The target is 3-deoxy-D-manno-octulosonate 8-phosphate phosphatase KdsC from Eubacteriales.

Target sequence: MSFKLLVMDVDGTLTDGKIYITEKGEAFKAFDVKDGYGIKNILHNIGMKSAIITGRISEIVERRAQELEVDWVYQGVADKRECLQNLMDKHRYTKEEVIYVGDDLNDLECMQMAGYSCCPADAHERIKEIADYVAGKCGGAGAVREVIDMLNAKEYREQGGLK

Starting nanobody, numbered sequentially along the chain: QVQLQESGGGLVQAGGSLRLSCAASGRTSGLRAMAWFRQTPGKEREFVAAILLLKDTKLYADSVKGRLTISRGNAKNTVSLQMNVLKPDDTAVYYCAASRNGGLYEYDYWGQGTQVTVSS

This is the structural model for those sequences.
Amino acid sequence: MSFKLLVMDVDGTLTDGKIYITEKGEAFKAFDVKDGYGIKNILHNIGMKSAIITGRISEIVERRAQELEVDWVYQGVADKRECLQNLMDKHRYTKEEVIYVGDDLNDLECMQMAGYSCCPADAHERIKEIADYVAGKCGGAGAVREVIDMLNAKEYREQGGLK
Amino acid sequence: QVQLQESGGGLVQAGGSLRLSCAASGRTSGLRAMAWFRQTPGKEREFVAAILLLKDTKLYADSVKGRLTISRGNAKNTVSLQMNVLKPDDTAVYYCAASRNGGLYEYDYWGQGTQVTVSS
């Protein structure tokens, strides 16, 4: 298979969807270390790039993305569809080369644009109806790692492994 | 419960073409993907091509890209595999598969298989 780019939402996909806010703004976010290993180590070993598209602006997300060596990070995005289209045009990705992981209705159009769309087990019901793959794991609890592990199985499943 | 039936296998000379077909019957609503796998003696089944039924996205193993084409067939719940420029290495049993969860390599339903033999 020829996937080249994994695009991810943050809240509800890389996290469990809870946001932690104080009177001083965002307090923290919680990420799953299994997703982190998948993004930083496994994706690069199988020759894929990674991107984040989020409607929120968060220095926490910026730090996590740098730690994981995410190739492109788009925050404060009002129109995720337009953002994804611009990314694909700029770097010459075809629809068939793109995977999108999202969890809620603001991901719907991006999921329809991508060649393969995935969602966590606890995604919005409408998103689960239109996703090409519904993960068994929840957002912020290994859903993204499950998708990455599936992509990493390519050599064994496409080239006829020995037992 | 979904039943899958392959057809169109046979013997063909190297460089030739063959068209496989797979029909799904039974409780086909809710299927997310249909695919072709192949198996040669002594090896595990390997992925060949898939079609994602919600968006008609077509996915190919790198080894077959450009030579094999998956598409929806003429009849409802049918997919086909057009096989062009066949090589002896394409000799295998070809299996149709279908999935409800849309995983790339894990499929719930399987056909009995159809033999493709490419002679040189």

All structures and binding effects here were computed from models of the complex, not measured.

## Mutant 1: CDR2 and CDR3

The nanobody received glycine in place of Leu52, arginine in place of Lys55, arginine in place of Leu104 and valine in place of Tyr105. The result was a large predicted loss, with no reliable binding pose. Leu52 had rested against the target's Tyr116 and Asp132, and Leu104 against its Met1, Phe3, Tyr116 and Met150. Losing that nonpolar contact probably hurt, though no single mutation could be blamed.

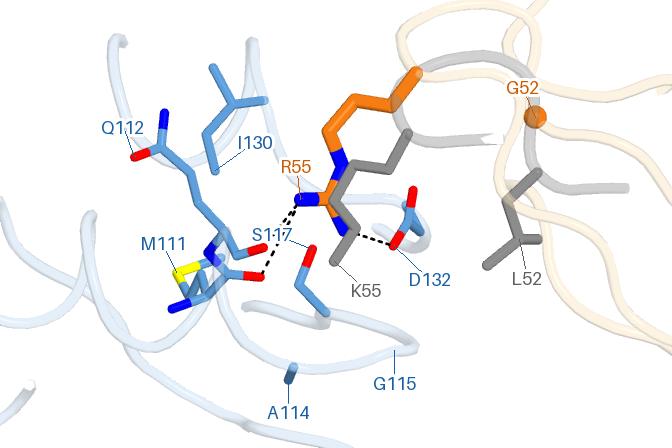
Arg55 and Gly52 near target Met111, Gln112 and Asp132, with old side chains gray, new ones orange and target residues blue. Throughout, dashed lines are the polar contacts of just the one model drawn; a bond that most other predictions lack is treated as absent in the text.

## Mutant 2: position 104

Serine in place of Leu104, in CDR3, was predicted to be severely damaging by itself. The model could not place the nanobody with confidence. Small, polar serine presumably left uncovered the greasy target patch that leucine had filled.

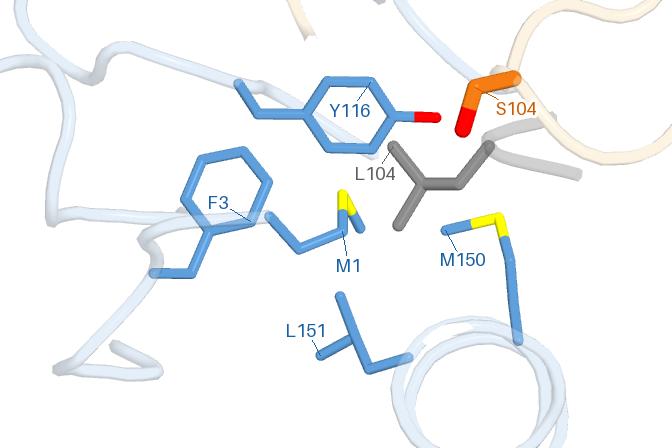
Ser104 with target Phe3, Tyr116 and Met150.

## Mutant 3: positions 54, 57, 103 and 104

This mutant had isoleucine in place of Leu54, valine in place of Thr57, phenylalanine in place of Gly103 and proline in place of Leu104. It was expected to be a much weaker binder and had no dependable pose. Valine lacks the hydroxyl with which Thr57 could bond to the target's Gly115 backbone, while proline removes leucine's reach and constrains CDR3. Either might have contributed.

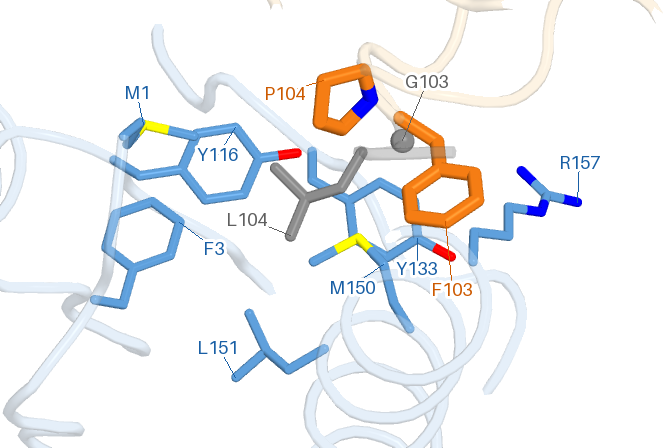
Pro104 and Phe103 with target Tyr116, Tyr133 and Met150.

## Mutant 4: positions 55 and 105

Arginine in place of Lys55, with phenylalanine in place of Tyr105, was predicted to be tolerated without a clear gain, so the baseline stayed. Arg55 kept the salt bridge to the target's Asp132 and hydrogen-bonded to the backbone of Gln112, Ala114 and Gly115, but approached the like-charged Lys95. Phe105 lost tyrosine's hydrogen bond to target Glu158 and lay against Met1, Glu155 and Tyr156. Gains and losses may have cancelled.

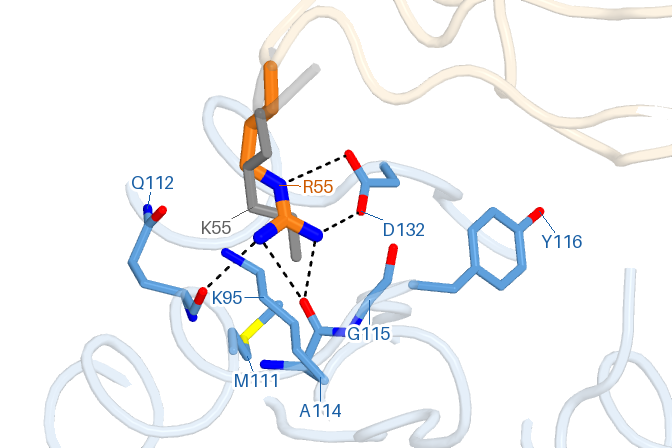
Arg55 with target Lys95, Gln112 and Asp132.

## Mutant 5: positions 59, 102, 103 and 105

With proline in place of Leu59, serine in place of Gly102, leucine in place of Gly103 and isoleucine in place of Tyr105, the modelled interaction got far weaker. No trustworthy pose emerged. Leu59 had touched the target's Met1 and Phe3, and Gly102's backbone had bonded to its Tyr116. Replacing both glycines may have strained CDR3.

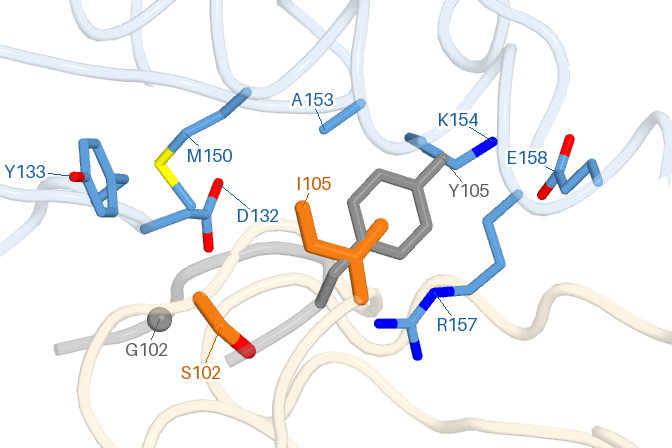
Ile105 and Ser102 with target Tyr133, Met150 and Glu158.

## Mutant 6: positions 55 and 103

Arginine in place of Lys55, now with histidine in place of Gly103, was predicted to strengthen binding, and both entered the baseline. Arg55 retained lysine's bonds to the target's Asp132 and the backbone of Met111 and Ala114, adding backbone bonds to Gln112 and Gly115. Where glycine had hardly reached the target, histidine's ring met Tyr133 and Met150. Both changes looked useful, but neither was tested alone.

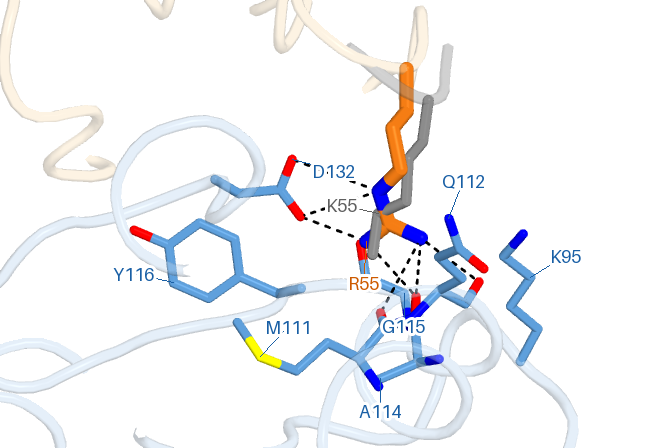
Arg55 with target Met111, Ala114, Gly115 and Asp132.

## Mutant 7: positions 52, 55, 103 and 105

Next came alanine in place of Leu52, tryptophan in place of Arg55, lysine in place of His103 and methionine in place of Tyr105. A steep loss was predicted, and the binding mode was uncertain. Among several possible causes, tryptophan cannot form arginine's salt bridge to target Asp132, and alanine offers target Tyr116 little surface.

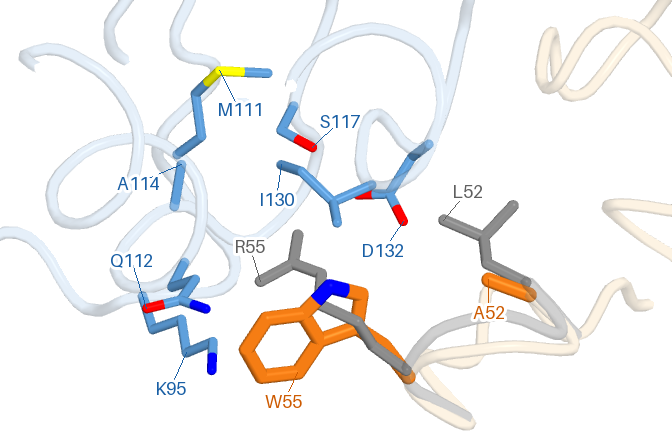
Trp55 and Ala52 overlaid on the baseline pose, with target Met111 and Asp132.

## Mutant 8: positions 54 and 102 to 104

Isoleucine in place of Leu54, alanine in place of Gly102, tyrosine in place of His103 and proline in place of Leu104 were together predicted to weaken binding greatly. Without a credible pose, the cause stayed open, although the CDR3 stretch facing the target's Tyr116, Tyr133 and Met150 had been entirely rewritten.

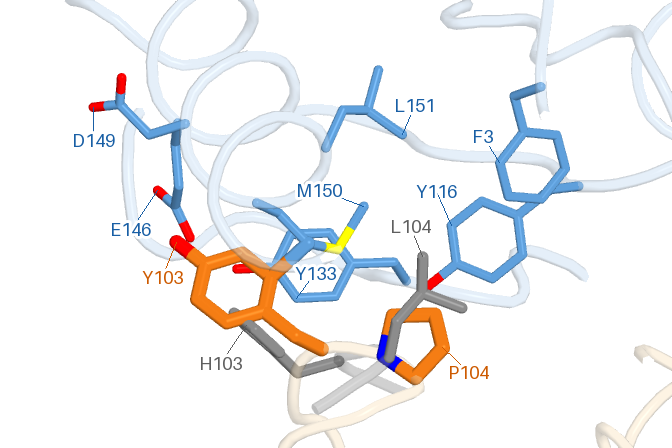
Tyr103 and Pro104 with target Tyr116, Tyr133 and Met150.

## Mutant 9: CDR1 and CDR3

This mutant carried glutamate in place of Arg32, leucine in place of Gly102, arginine in place of His103 and isoleucine in place of Leu104. It was expected to be a far weaker binder, and its placement was unreliable. Arg32, in CDR1, had hydrogen-bonded to the backbone of target Lys128 and Ala131. Glutamate's side chain cannot donate such bonds, though the CDR3 mutations may also have mattered.

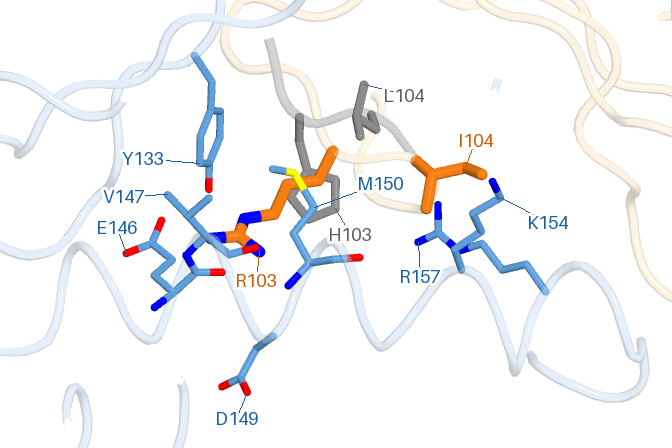
Arg103 and Ile104 overlaid on the baseline pose, with target Tyr133 and Met150.

## Mutant 10: positions 32, 52, 102 and 104

A large predicted loss followed threonine in place of Arg32, threonine in place of Leu52, tyrosine in place of Gly102 and aspartate in place of Leu104. No convincing complex formed in the model. All of these positions had contacted the target, and putting a charge against its Tyr116 and Met150 was one plausible cost.

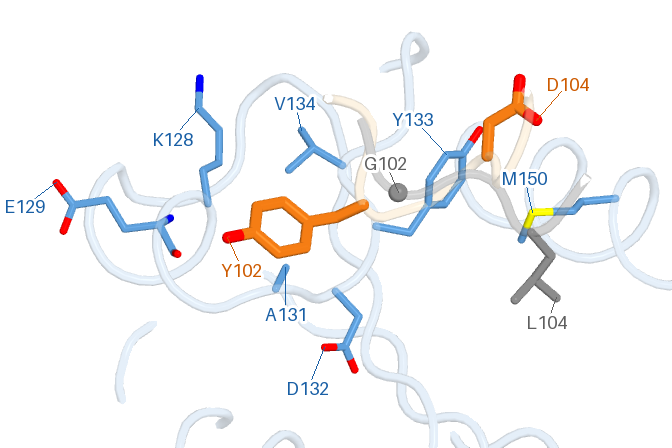
Asp104 and Tyr102 overlaid on the baseline pose, with target Tyr133 and Met150.

## Mutant 11: position 104

Glutamate in place of Leu104 was predicted to be highly damaging, leaving the pose unresolved. Glutamate has the length that serine lacked, so reach alone seemed insufficient. The target's Tyr116 and Met150 probably cannot compensate a carboxylate for the water it loses on burial.

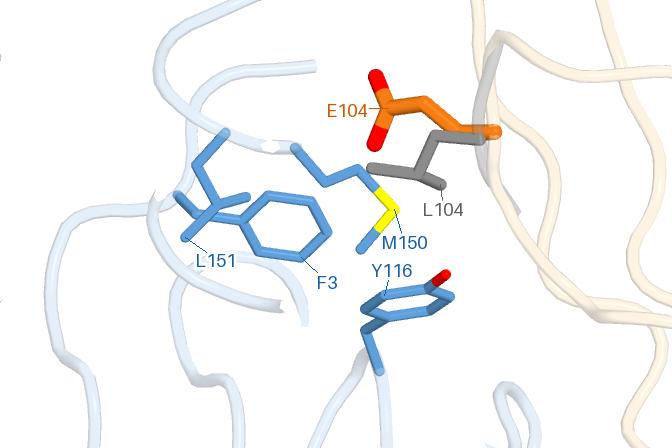
Glu104 overlaid on the baseline pose, with target Phe3, Tyr116 and Met150.

## Mutant 12: position 32

With tyrosine in place of Arg32, the modelled interaction became much weaker, and no pose could be trusted. Tyrosine's stiff ring and lone hydroxyl likely could not reproduce arginine's bonds to the target's Lys128 and Ala131 backbone.

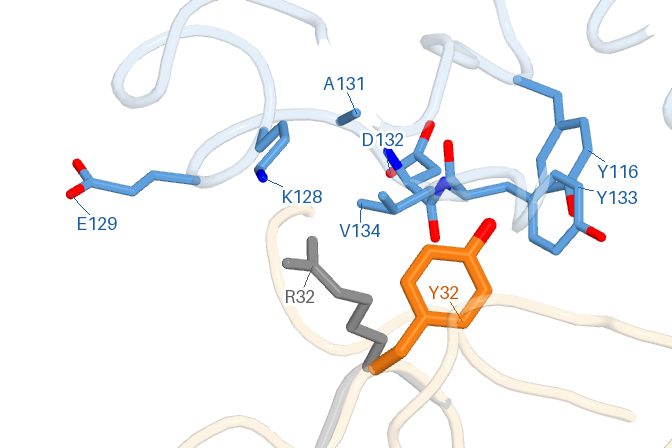
Tyr32 overlaid on the baseline pose, with target Lys128 and Ala131.

## Mutant 13: position 104

Phenylalanine in place of Leu104 was predicted to weaken binding, though less than serine or glutamate had. The ring kept contact with the target's Tyr116 and Met150 and also reached Phe3, Leu151 and Tyr156. However, the nanobody's Asn101 lost its backbone bond to target Val134, suggesting that the extra bulk displaced the loop.

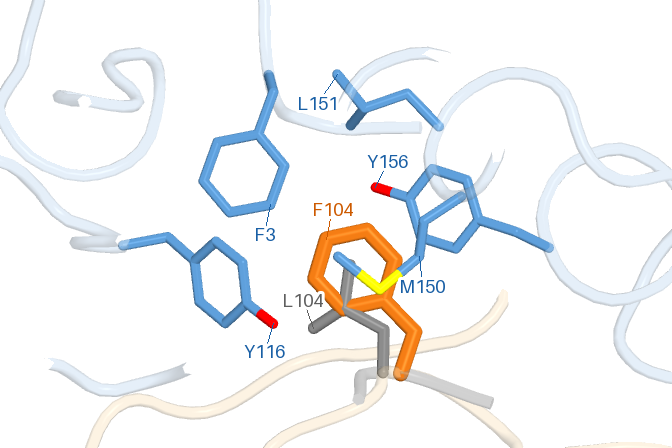
Phe104 with target Phe3, Tyr116, Met150 and Tyr156.

## Mutant 14: position 105

Phenylalanine in place of Tyr105 gave a predicted gain and joined the baseline. Tyrosine had by now only grazed the target's Met150, whereas phenylalanine settled against Met150, Ala153, Glu155 and Tyr156. Dropping the hydroxyl probably let the ring sit closer. The same mutation had been part of neutral mutant 4, which lacked His103, so its value may depend on its neighbors.

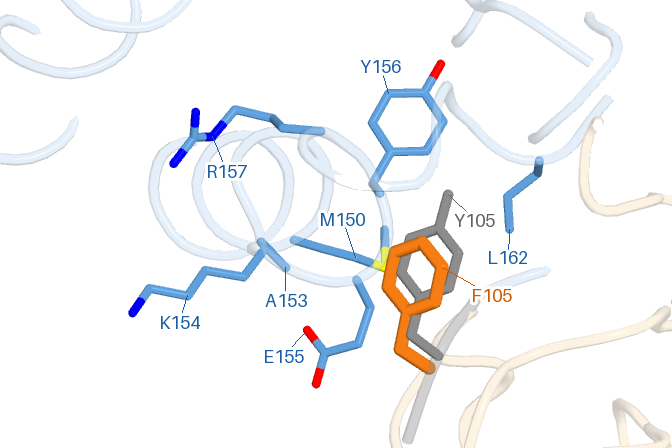
Phe105 with target Met150, Ala153, Glu155 and Tyr156.

## Mutant 15: positions 54, 57, 58 and 100

Lysine in place of Leu54, isoleucine in place of Thr57, threonine in place of Lys58 and glutamate in place of Arg100 were jointly predicted to be advantageous, and all were carried forward. Lys54 traded leucine's contact with target Ile130 for a hydrogen bond to the Glu129 backbone. Ile57 pressed against target Gly115, which threonine had only brushed in the baseline. Positions 58 and 100 made no lasting target contact before or after, so the contacts did not explain any part they played.

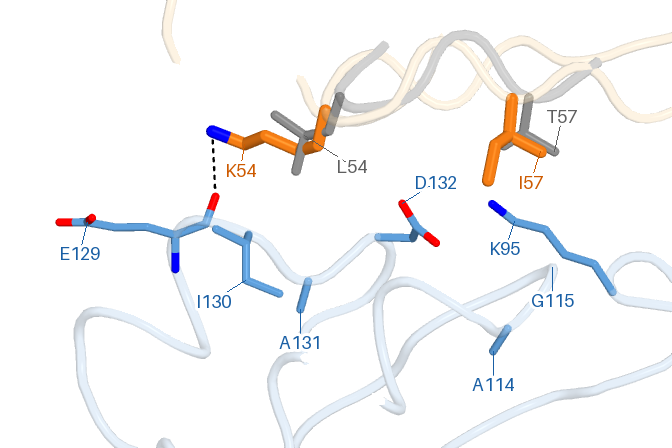
Lys54 and Ile57 with target Gly115, Glu129 and Ile130.

## Mutant 16: position 32

Glutamate in place of Arg32, this time alone, brought a large predicted loss. The bonds to the target's Lys128 and Ala131 backbone and the contact with Val134 disappeared, leaving glutamate just skimming Asp132. The nanobody shifted, and its framework lost contacts with target Met1 and Gln159. Together with the tyrosine result, this suggested that arginine anchors the pose.

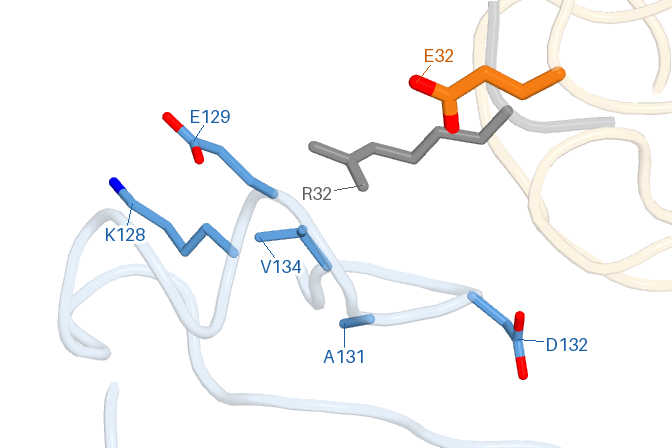
Glu32 with target Lys128, Ala131 and Asp132.

## Mutant 17: position 59

Tyrosine in place of Leu59, in CDR2, was expected to make a weaker binder and was not kept. It preserved leucine's contact with the target's Met1, added one with Phe3 and hydrogen-bonded to the Gly115 backbone. These contacts did not explain the loss.

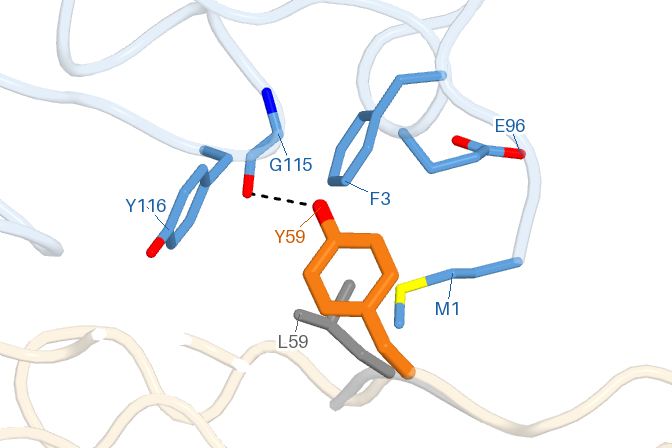
Tyr59 with target Met1, Phe3 and Gly115.

## The resulting design and what the target wants

Mutant 15 was the best overall, with a confidently modelled interface and far stronger predicted binding than the start. It carried the new residues Lys54, Arg55, Ile57, Thr58, Glu100, His103 and Phe105.

Final sequence: QVQLQESGGGLVQAGGSLRLSCAASGRTSGLRAMAWFRQTPGKEREFVAAILLKRDITLYADSVKGRLTISRGNAKNTVSLQMNVLKPDDTAVYYCAASENGHLFEYDYWGQGTQVTVSS

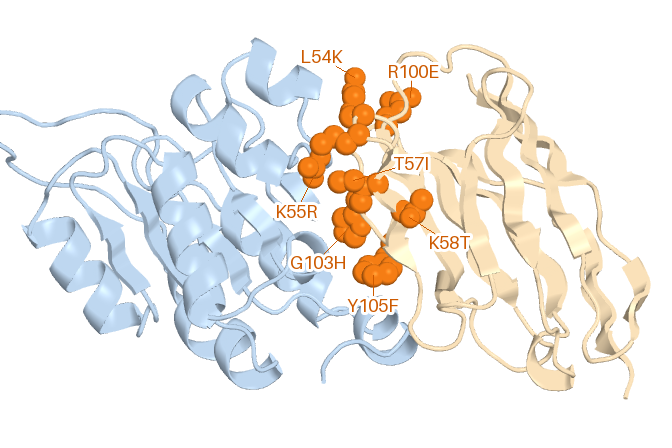
The final complex, with the target pale blue, the nanobody pale orange and side chains that differ from the start as orange spheres.

The predictions favored a nonpolar CDR3 tip over the target's Met1, Tyr116 and Met150. Leucine suited nanobody position 104 best among the residues tried alone, with phenylalanine at 105 and histidine at 103 alongside it.

Around that patch, they favored long, positively charged side chains that donate hydrogen bonds to the target's backbone. Arg32 had the clearest support, reaching target Lys128 and Ala131. Arg55, paired with target Asp132, and Lys54, reaching Glu129, were only tested in combinations, as was Ile57. The nanobody's Leu52 and Gly102 were never changed alone either, but every mutant replacing them fared much worse in the predictions, so both looked worth keeping.

The predictions argued against small polar, acidic or bulky aromatic residues at 104, glutamate or tyrosine at 32, and tyrosine at 59. Extra contacts alone did not guarantee stronger predicted binding.